# Substitutions in an antibody Fv against a BON domain-containing protein

The target is a BON domain-containing protein from a Planctomycetota bacterium, possibly just one domain of it: MENPSHLRHELENRIRTHTGRRIRDLAIELRPERVVLRGHTSTYYLKQLAQHGVREILPHVSLENAIIVEGQASLAG

The starting binder has heavy and light variable domains: VH: QVQLVQSGAEVKKPGASVKVSCKASGYTFTSALVHWVRQAPGQGLEWMGEILISSGSTNYNEKFNTRVTMTRDTSTSTVYMELSSLRSEDTAVYYCVLIYHDDDVPGLTYWGQGTTVTVSS VL: DIQLTQSPSFLSASVGDRVTITCSASTSDGDIEWYQQKPGKAPKLLIYTASKLQSGVPSRFSGSGSGTEFTLTISSLQPEDFATYYCHQLSADSSTFGQGTKLEIK

Modelled complex:
């Protein structure tokens, strides 16, 4: 049986590999009913890759992707 | 440089399936997403779903979820889109699209040449 | 359920005109891209992440906006710019295209 700390590290490594380590302050919360992703990134593309990283290990898990995308919010035209 | 080459045109009967291939070359990223987008004659662009080549992880548009399957062959850098239970309204040009946006490699987006699928009786 | 609405759907303009196309999104949770498509061709990326110009695209094209409201501007229309333009929202869960804006010569 895989313990929560080992699973969290495996998920973190997979996400960092897919995103080129471009998710700042990446944190993964393993809850009984879902996985929650937190962190900061520059594009929704990177946020999308993080989600695929979780699905590769946990293909059917309920996933809350709470990674904050900052690049578009700062663009004032 | 990245190039996406798709399989040739297909003519199908209603109820059949079609499997379109998309071979990526010049691709060196550890992870990138290939999207499938279709365009019916005289219509706009419609997103069907995406697949991560490195792992095979997929995400489908709910409209197609029961009929579409996307797969890949890592040894040939090829992705596939299979659409089953074809209807006349599935007549369209089908595109594979490599989308990659990040701070260090901005604006890397490539479209395949398109595959015309015609569904008629 | 995500909606991406372009305005106008059709635009007639002359060479040299300044043209603005708008894109209104039902959600702010996505990156906006702008594409140009000519008949019989695959779309071509012009603008990504709302305002960044793709390599090889003329500087007369620009994108702006934030939140749910975005614009594509062509500062001085050229003959080769007559095409259909699409906005596209790339989110973590899905991807959505606007209905398109056909730009024709007056």
């Amino acid at each position: 049986m895989e313990n929560p700390s080992h699973l969290r590290h495996e998920l973190e490594n997979r996400i960092r590999t897919h995103t080129g380590r471009r998710i700042r302050d990446l944190a993964i919360e393993l809850r009984p009913e879902r996985v929650v992703l937190r962190g900061h990134t520059s594009t929704y593309y990177l946020k999308q890759l993080a989600q695929h990283g979780v699905r590769e290990i946990l293909p059917h898990v309920s996933l809350e992707n709470a990674i904050i995308v900052e690049g578009q919010a700062s663009l004032a035209g | 440089q990245v190039q996406l080459v798709q399989s040739g045109a297909e003519v199908k009967k209603p109820g059949a399936s079609v499997k379109v291939s998309c071979k990526a070359s010049g691709y060196t990223f550890t992870s990138a997403l290939v999207h499938w987008v279709r365009q019916a004659p005289g219509q706009g662009l419609e997103w069907m779903g995406e697949i991560l080549i490195s792992s095979g992880s997929t995400n489908y548009n709910e409209k197609f979820n029961t009929r579409v399957t996307m797969t890949r062959d890592t040894s040939t850098s090829t992705v596939y889109m299979e659409l089953s239970s074809l209807r006349s309204e599935d007549t369209a040009v089908y595109y594979c699209v490599l989308i990659y946006h990040d701070d260090d490699v901005p604006g890397l987006t490539y479209w395949g040449q398109g595959t015309t699928v015609t569904v008629s009786s | 359920d995500i909606q991406l609405t372009q305005s106008p759907s059709f635009l007639s303009a002359s060479v040299g005109d300044r043209v603005t196309i708008t894109c209104s999104a039902s959600t702010s949770d996505g990156d906006i891209e702008w594409y140009q498509q000519k008949p019989g061709k695959a779309p071509k990326l012009l603008i990504y992440t709302a305002s960044k110009l793709q390599s090889g695209v003329p500087s007369r094209f620009s994108g702006s906006g934030s939140g749910t409201e975005f614009t594509l501007t062509i500062s001085s229309l050229q003959p080769e710019d007559f095409a259909t333009y699409y906005c596209h929202q790339l989110s973590a869960d899905s991807s959505t295209f606007g209905q398109g804006t056909k730009l024709e010569i007056k």

At the starting site, the Fv covers a helical stretch from target Tyr44 to Glu56 and reaches His18, Arg22 and Ser42. Numbering is sequential along each chain, and residues not marked heavy or light are the target's. All structures and binding outcomes here are computed, not measured.

## Around Tyr44 and Tyr45

Light Leu90, in CDR-L3, rests against Tyr45. What happens to predicted binding with light p.Leu90Phe?

It falls sharply. The mutant cannot be placed reliably on the target, perhaps because a rigid ring needs more room than leucine.

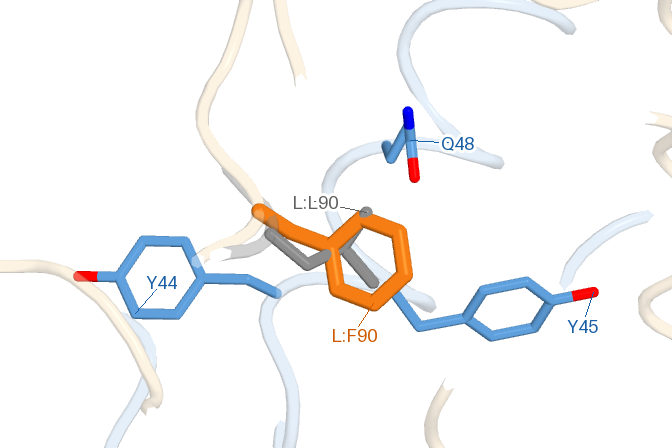
Light p.Leu90Phe overlaid on the earlier pose near Tyr44, Tyr45 and Gln48, with the old side chain gray, the new one orange and target residues blue. Dashes in these pictures mark polar contacts in a single prediction; the text goes by what most predictions agree on, which may be fewer bonds.

Heavy Ala32, in CDR-H1, only grazes Tyr45. Would heavy p.Ala32Tyr make modelled binding better or worse?

Worse. The pose becomes uncertain, and a likely explanation is that tyrosine crowds a space suited to a methyl group.

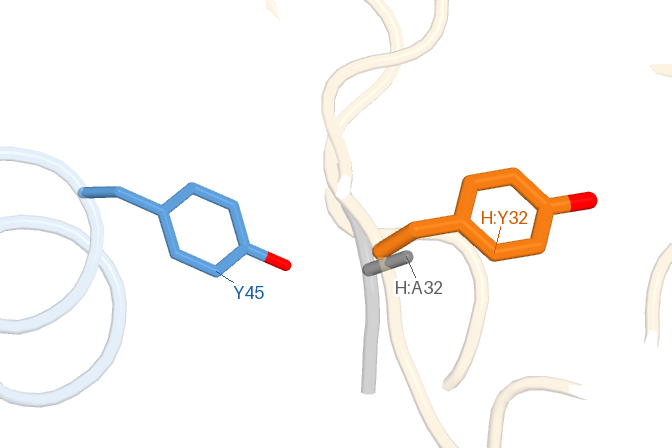
Heavy p.Ala32Tyr beside Tyr45.

Light Asp31, in CDR-L1, lies against Tyr44 and hydrogen-bonds to its backbone. Is a gain, a loss or no change predicted from light p.Asp31Gln?

Essentially no change, and the running best stays. Glutamine keeps the packing without the hydrogen bond, suggesting that the bond contributes little.

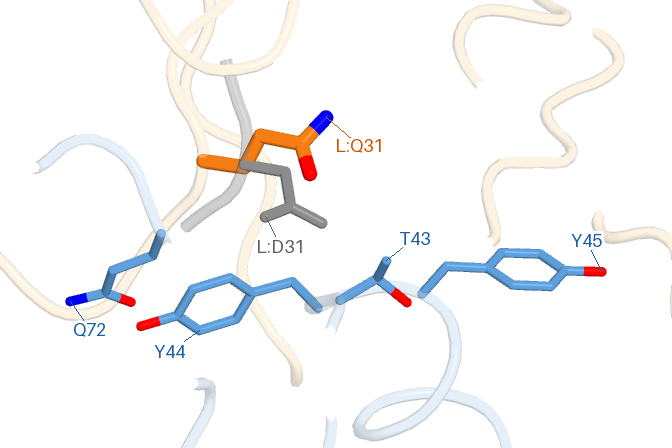
Light p.Asp31Gln with Thr43, Tyr44, Tyr45 and Gln72.

## CDR-H3 and its neighbors

In CDR-H3, heavy His101 brushes Thr43, Tyr45 and Leu46, while heavy Gly107 has no lasting contact. Light Asp31 still holds Tyr44. How would heavy p.His101Phe, heavy p.Gly107Ile and light p.Asp31Gly together change predicted engagement?

They strengthen it, and all three enter the running best. Heavy Phe101 meets Tyr45, Leu46 and Leu49, heavy Ile107 leans on Tyr45, and light Gly31 hardly reaches Tyr44. Burying this hydrophobic patch plausibly helps, though no substitution can be credited alone.

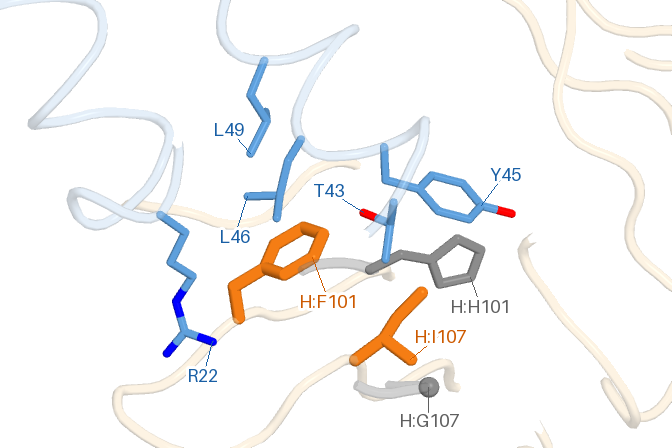
Heavy p.His101Phe and p.Gly107Ile near Arg22, Thr43, Tyr45, Leu46 and Leu49, with the old binder overlaid on the new pose.

Heavy Val105, also in CDR-H3, makes no persistent target contact. True or false: heavy p.Val105Gly changes predicted binding very little.

False; it improves, and this mutant becomes the running best. The glycine backbone hydrogen-bonds to Arg22, and heavy Phe101 trades Leu49 for Thr19. Glycine's flexibility may let the loop settle closer.

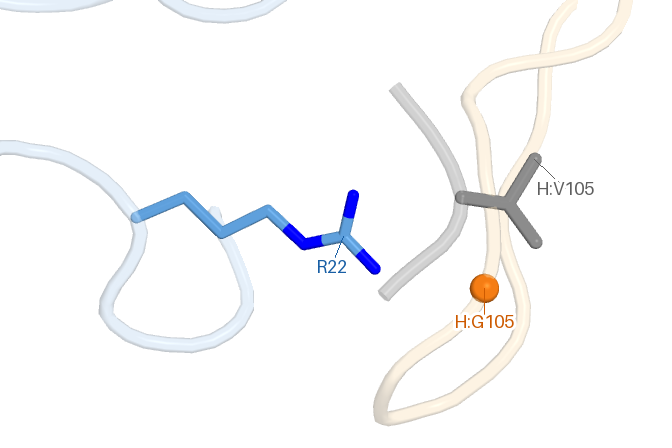
Heavy p.Val105Gly with Arg22.

Heavy Leu33, in CDR-H1, contacts Tyr45 and Gln48; heavy Tyr100, in CDR-H3, skims Tyr45; and light Ile32, in CDR-L1, makes a backbone hydrogen bond to Gln72. What happens to computed binding with heavy p.Leu33Phe, heavy p.Tyr100Arg and light p.Ile32Trp?

It drops steeply. Heavy Phe33 adds Leu49 and His52, but heavy Arg100 finds no stable partner and light Trp32 loses the bond to Gln72. Heavy Phe101 also leaves Thr19 and Gly20. Added bulk may displace the loops, but the blame cannot be apportioned.

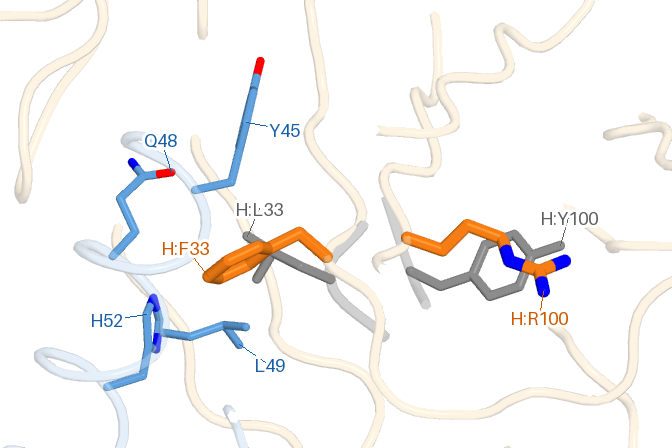
Heavy p.Leu33Phe and p.Tyr100Arg with Tyr45, Gln48, Leu49 and His52.

## The heavy-chain face

Heavy Ser31, in CDR-H1, now hydrogen-bonds to Tyr45 through its backbone. Would heavy p.Ser31Gly make predicted binding better or worse?

Better, and the glycine is carried forward. Its backbone keeps the bond, while heavy Ile99 loses its own to Tyr45. The serine side chain appears dispensable, but the contacts do not explain the gain.

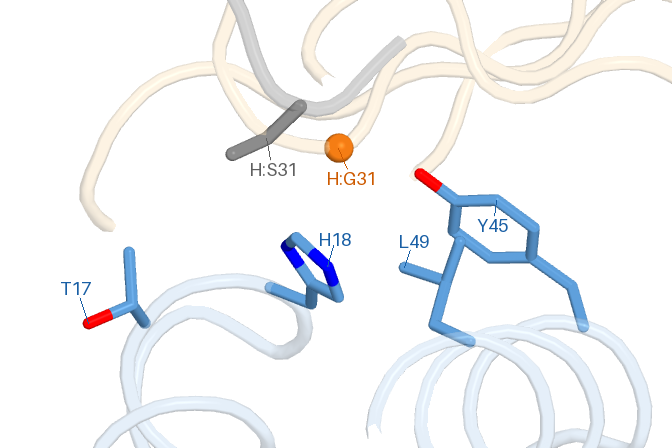
Heavy p.Ser31Gly among Thr17, His18, Tyr45 and Leu49.

Heavy Ile99, in CDR-H3, sits against Tyr45. Does the model give a gain, a loss or no change for heavy p.Ile99Phe?

A large loss. Phenylalanine still contacts Tyr45, and light Tyr48 gains Thr43, so the contacts offer no clear cause.

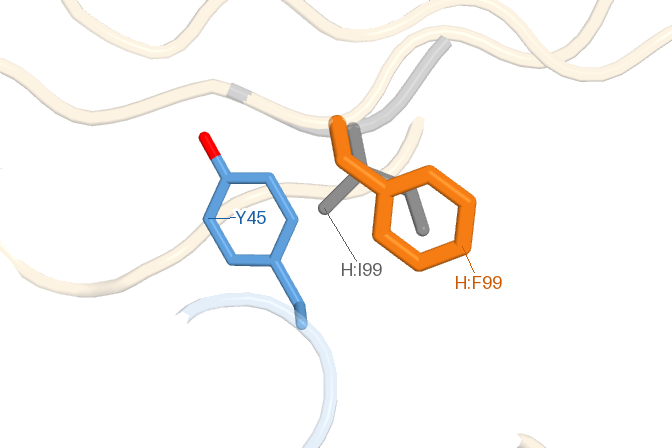
Heavy p.Ile99Phe next to Tyr45.

Heavy Glu50, in CDR-H2, hydrogen-bonds to Gln48 and His52 and presses against the latter. How would heavy p.Glu50Gln change predicted engagement?

It leaves engagement about level and is not kept. Glutamine preserves these interactions, although some contacts with Gln48 and Gln72 lapse elsewhere. Hydrogen bonding seems to matter more here than charge.

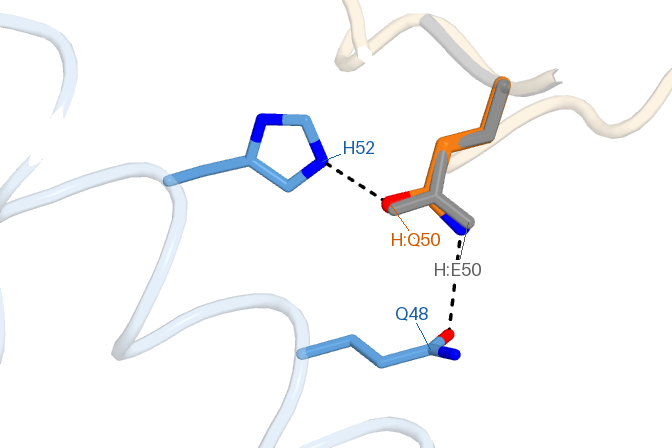
Heavy p.Glu50Gln facing Gln48 and His52.

Heavy Phe29, in CDR-H1, has no regular contact with the target. True or false: heavy p.Phe29Ser changes modelled binding very little.

False; it improves, giving a new running best. Serine also stays clear of the target, but neighboring heavy Thr30 gains a hydrogen bond to the Thr17 backbone. Removing the ring may let the loop shift.

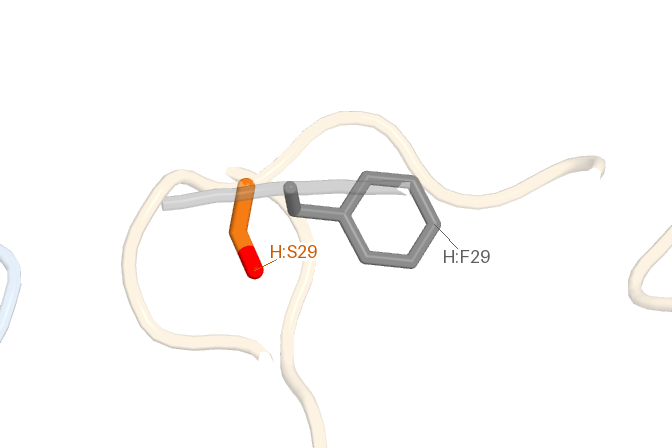
Heavy p.Phe29Ser, with no target residue near enough to draw.

Heavy Asp103, in CDR-H3, hydrogen-bonds to Arg22 through its backbone. What happens to predicted binding with heavy p.Asp103Glu?

It stays about where it was, so aspartate remains. Glutamate makes the same bond, as might be expected when the main chain does the work.

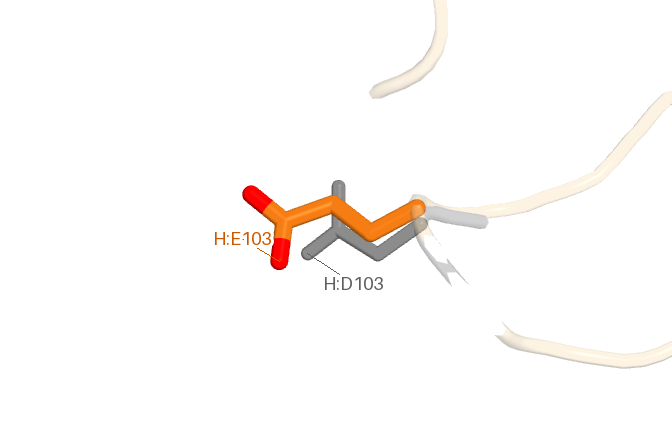
Heavy p.Asp103Glu, with no target residue in close range.

Heavy Ile99 still lies against Tyr45. Would heavy p.Ile99Gln make computed binding better or worse?

Worse. Glutamine reaches Tyr45, but the bond from heavy Thr30 to Thr17 disappears, as does some packing at Gln48 and Gln72. A polar amide is probably a poorer partner for the ring.

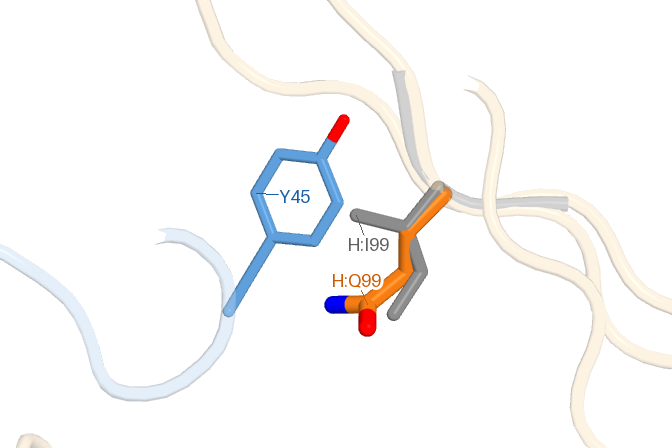
Heavy p.Ile99Gln beside Tyr45.

## The loop at Gln72 and the helix at Leu49

Light Ser51, in CDR-L2, makes glancing contact with Gly71. Is a gain, a loss or no change expected from light p.Ser51Arg?

No real change, and serine stays. Arginine hydrogen-bonds to the backbones of Gly71 and Gln72, but such bonds may barely repay the cost of displacing water and ordering a long side chain.

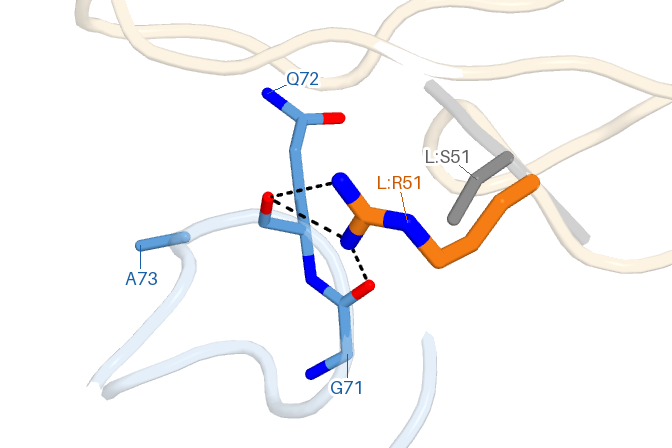
Light p.Ser51Arg with Gly71, Gln72 and Ala73.

Heavy Leu33 now nestles among Tyr45, Gln48 and Leu49. How would heavy p.Leu33Gly change predicted engagement?

It weakens engagement greatly, and no dependable pose emerges. Removing the side chain probably leaves a cavity in the middle of the interface.

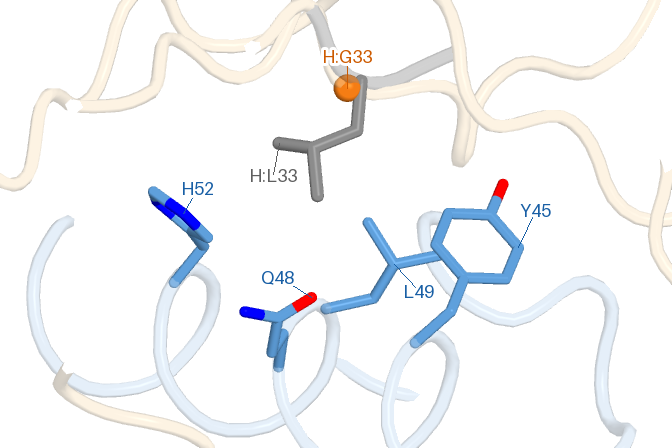
Heavy p.Leu33Gly overlaid on the earlier pose, with Tyr45, Gln48, Leu49 and His52.

Light Thr49, in CDR-L2, rests on Gly71 and Gln72. True or false: light p.Thr49Gln changes predicted binding very little.

True, and the running best stands. Glutamine bonds to the Ser42 backbone instead, and light Asp29 gains a hydrogen bond to Tyr44 and a salt bridge with Lys47. Contacts with Glu70 and Asn65 are lost elsewhere, so the changes may cancel.

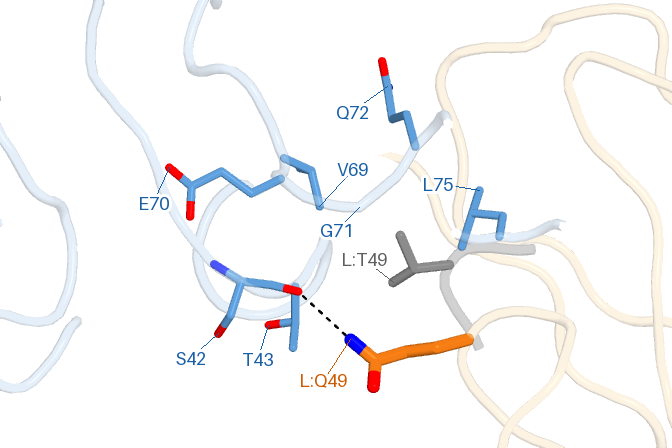
Light p.Thr49Gln near Ser42, Thr43, Val69, Glu70, Gly71, Gln72 and Leu75.

## Between Arg22 and Tyr45

Heavy Tyr100 has only a faint contact with Tyr45. What happens to modelled binding with heavy p.Tyr100Ile?

It decreases. Isoleucine holds no contact with the target, and heavy Ile107 loses Leu46. The tyrosine may help shape CDR-H3.

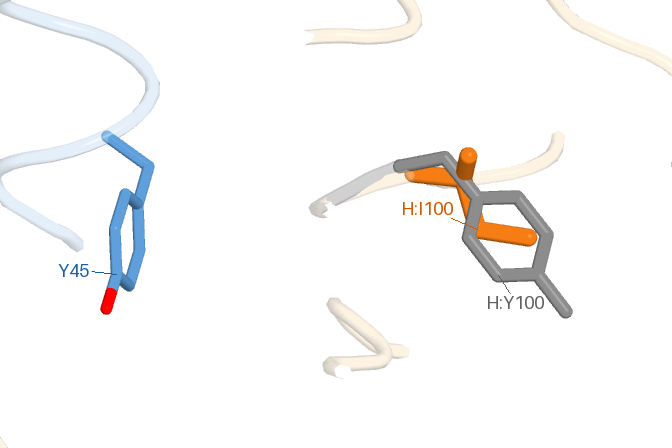
Heavy p.Tyr100Ile near Tyr45.

Heavy Ile99 continues to contact Tyr45. With heavy Ser29 now present, would heavy p.Ile99Phe make predicted binding better or worse?

Neither, and isoleucine is retained. Phenylalanine lies against Tyr45 and adds a backbone hydrogen bond to it. The contrast with the earlier large loss may reflect the changed CDR-H1 or variability in the prediction.

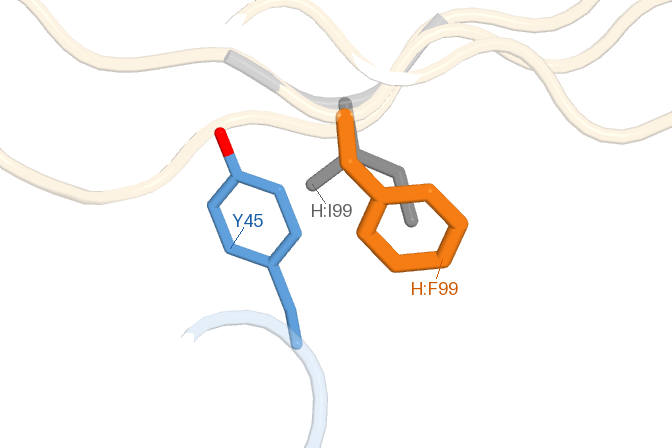
Heavy p.Ile99Phe with Tyr45.

Heavy Ser57, in CDR-H2, hydrogen-bonds to His52 and lies against it and Glu56. Heavy Phe101 spans Thr19, Gly20, Arg22 and Tyr45, and light Lys52, in CDR-L2, bonds to the Ser42 and Glu70 backbones. Is a gain, a loss or no change predicted from heavy p.Ser57Asn, heavy p.Phe101Trp and light p.Lys52Arg together?

A large loss. Heavy Asn57 keeps the bond to His52 but not the packing against it, heavy Trp101 exchanges Tyr45 for Leu49, and light Arg52 lets go of Ser42. Each larger side chain may fit less well, but their effects cannot be separated.

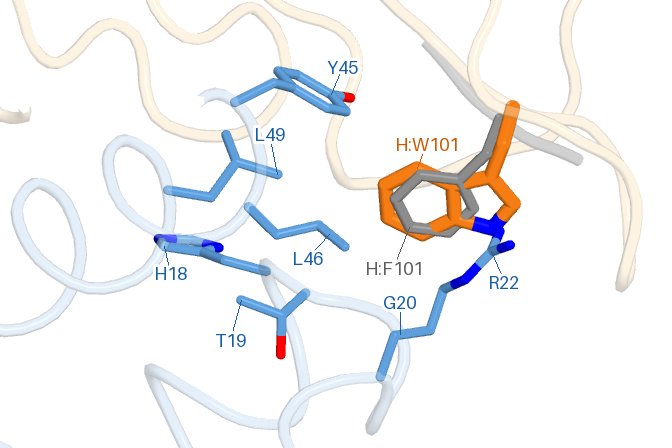
Heavy p.Phe101Trp among His18, Thr19, Gly20, Arg22, Tyr45, Leu46 and Leu49.

## What this target wants

The best design overall combines heavy p.Phe29Ser, p.Ser31Gly, p.His101Phe, p.Val105Gly and p.Gly107Ile with light p.Asp31Gly. It is predicted to bind far better than the start, and its interface is modelled with confidence.

Its sequence is: VH: QVQLVQSGAEVKKPGASVKVSCKASGYTSTGALVHWVRQAPGQGLEWMGEILISSGSTNYNEKFNTRVTMTRDTSTSTVYMELSSLRSEDTAVYYCVLIYFDDDGPILTYWGQGTTVTVSS VL: DIQLTQSPSFLSASVGDRVTITCSASTSDGGIEWYQQKPGKAPKLLIYTASKLQSGVPSRFSGSGSGTEFTLTISSLQPEDFATYYCHQLSADSSTFGQGTKLEIK

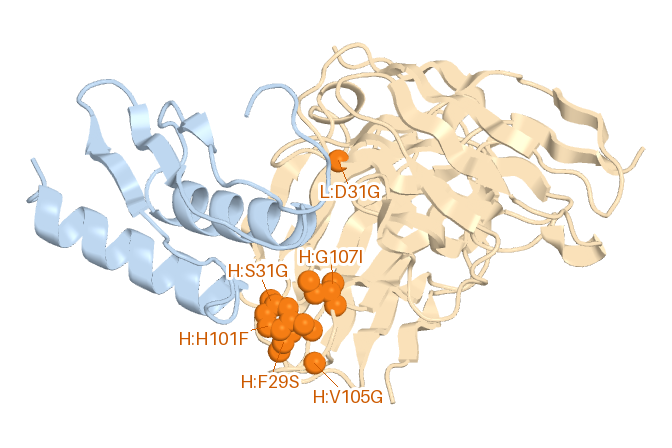
The final complex, with the target pale blue, the binder pale orange and side chains that differ from the start as orange spheres.

The predictions favor a hydrophobic collar around Tyr45, formed by heavy Leu33, Ile99, Phe101 and Ile107, with light Leu90 alongside at Tyr44 and Gln48. They favor small residues at heavy 29, 31 and 105, probably to help the loops approach Thr17, Tyr45 and Arg22. Gln48 and His52 appear to want a hydrogen-bonding partner at heavy 50, where glutamate and glutamine both serve.

They argue against large rings at heavy 32 and light 90, glycine at heavy 33, glutamine at heavy 99 and isoleucine in place of heavy Tyr100. Phenylalanine at heavy 99 is neutral at best. The light chain holds the loop around Gln72 in the final model, but new hydrogen bonds from light 49 or 51 bring no predicted gain.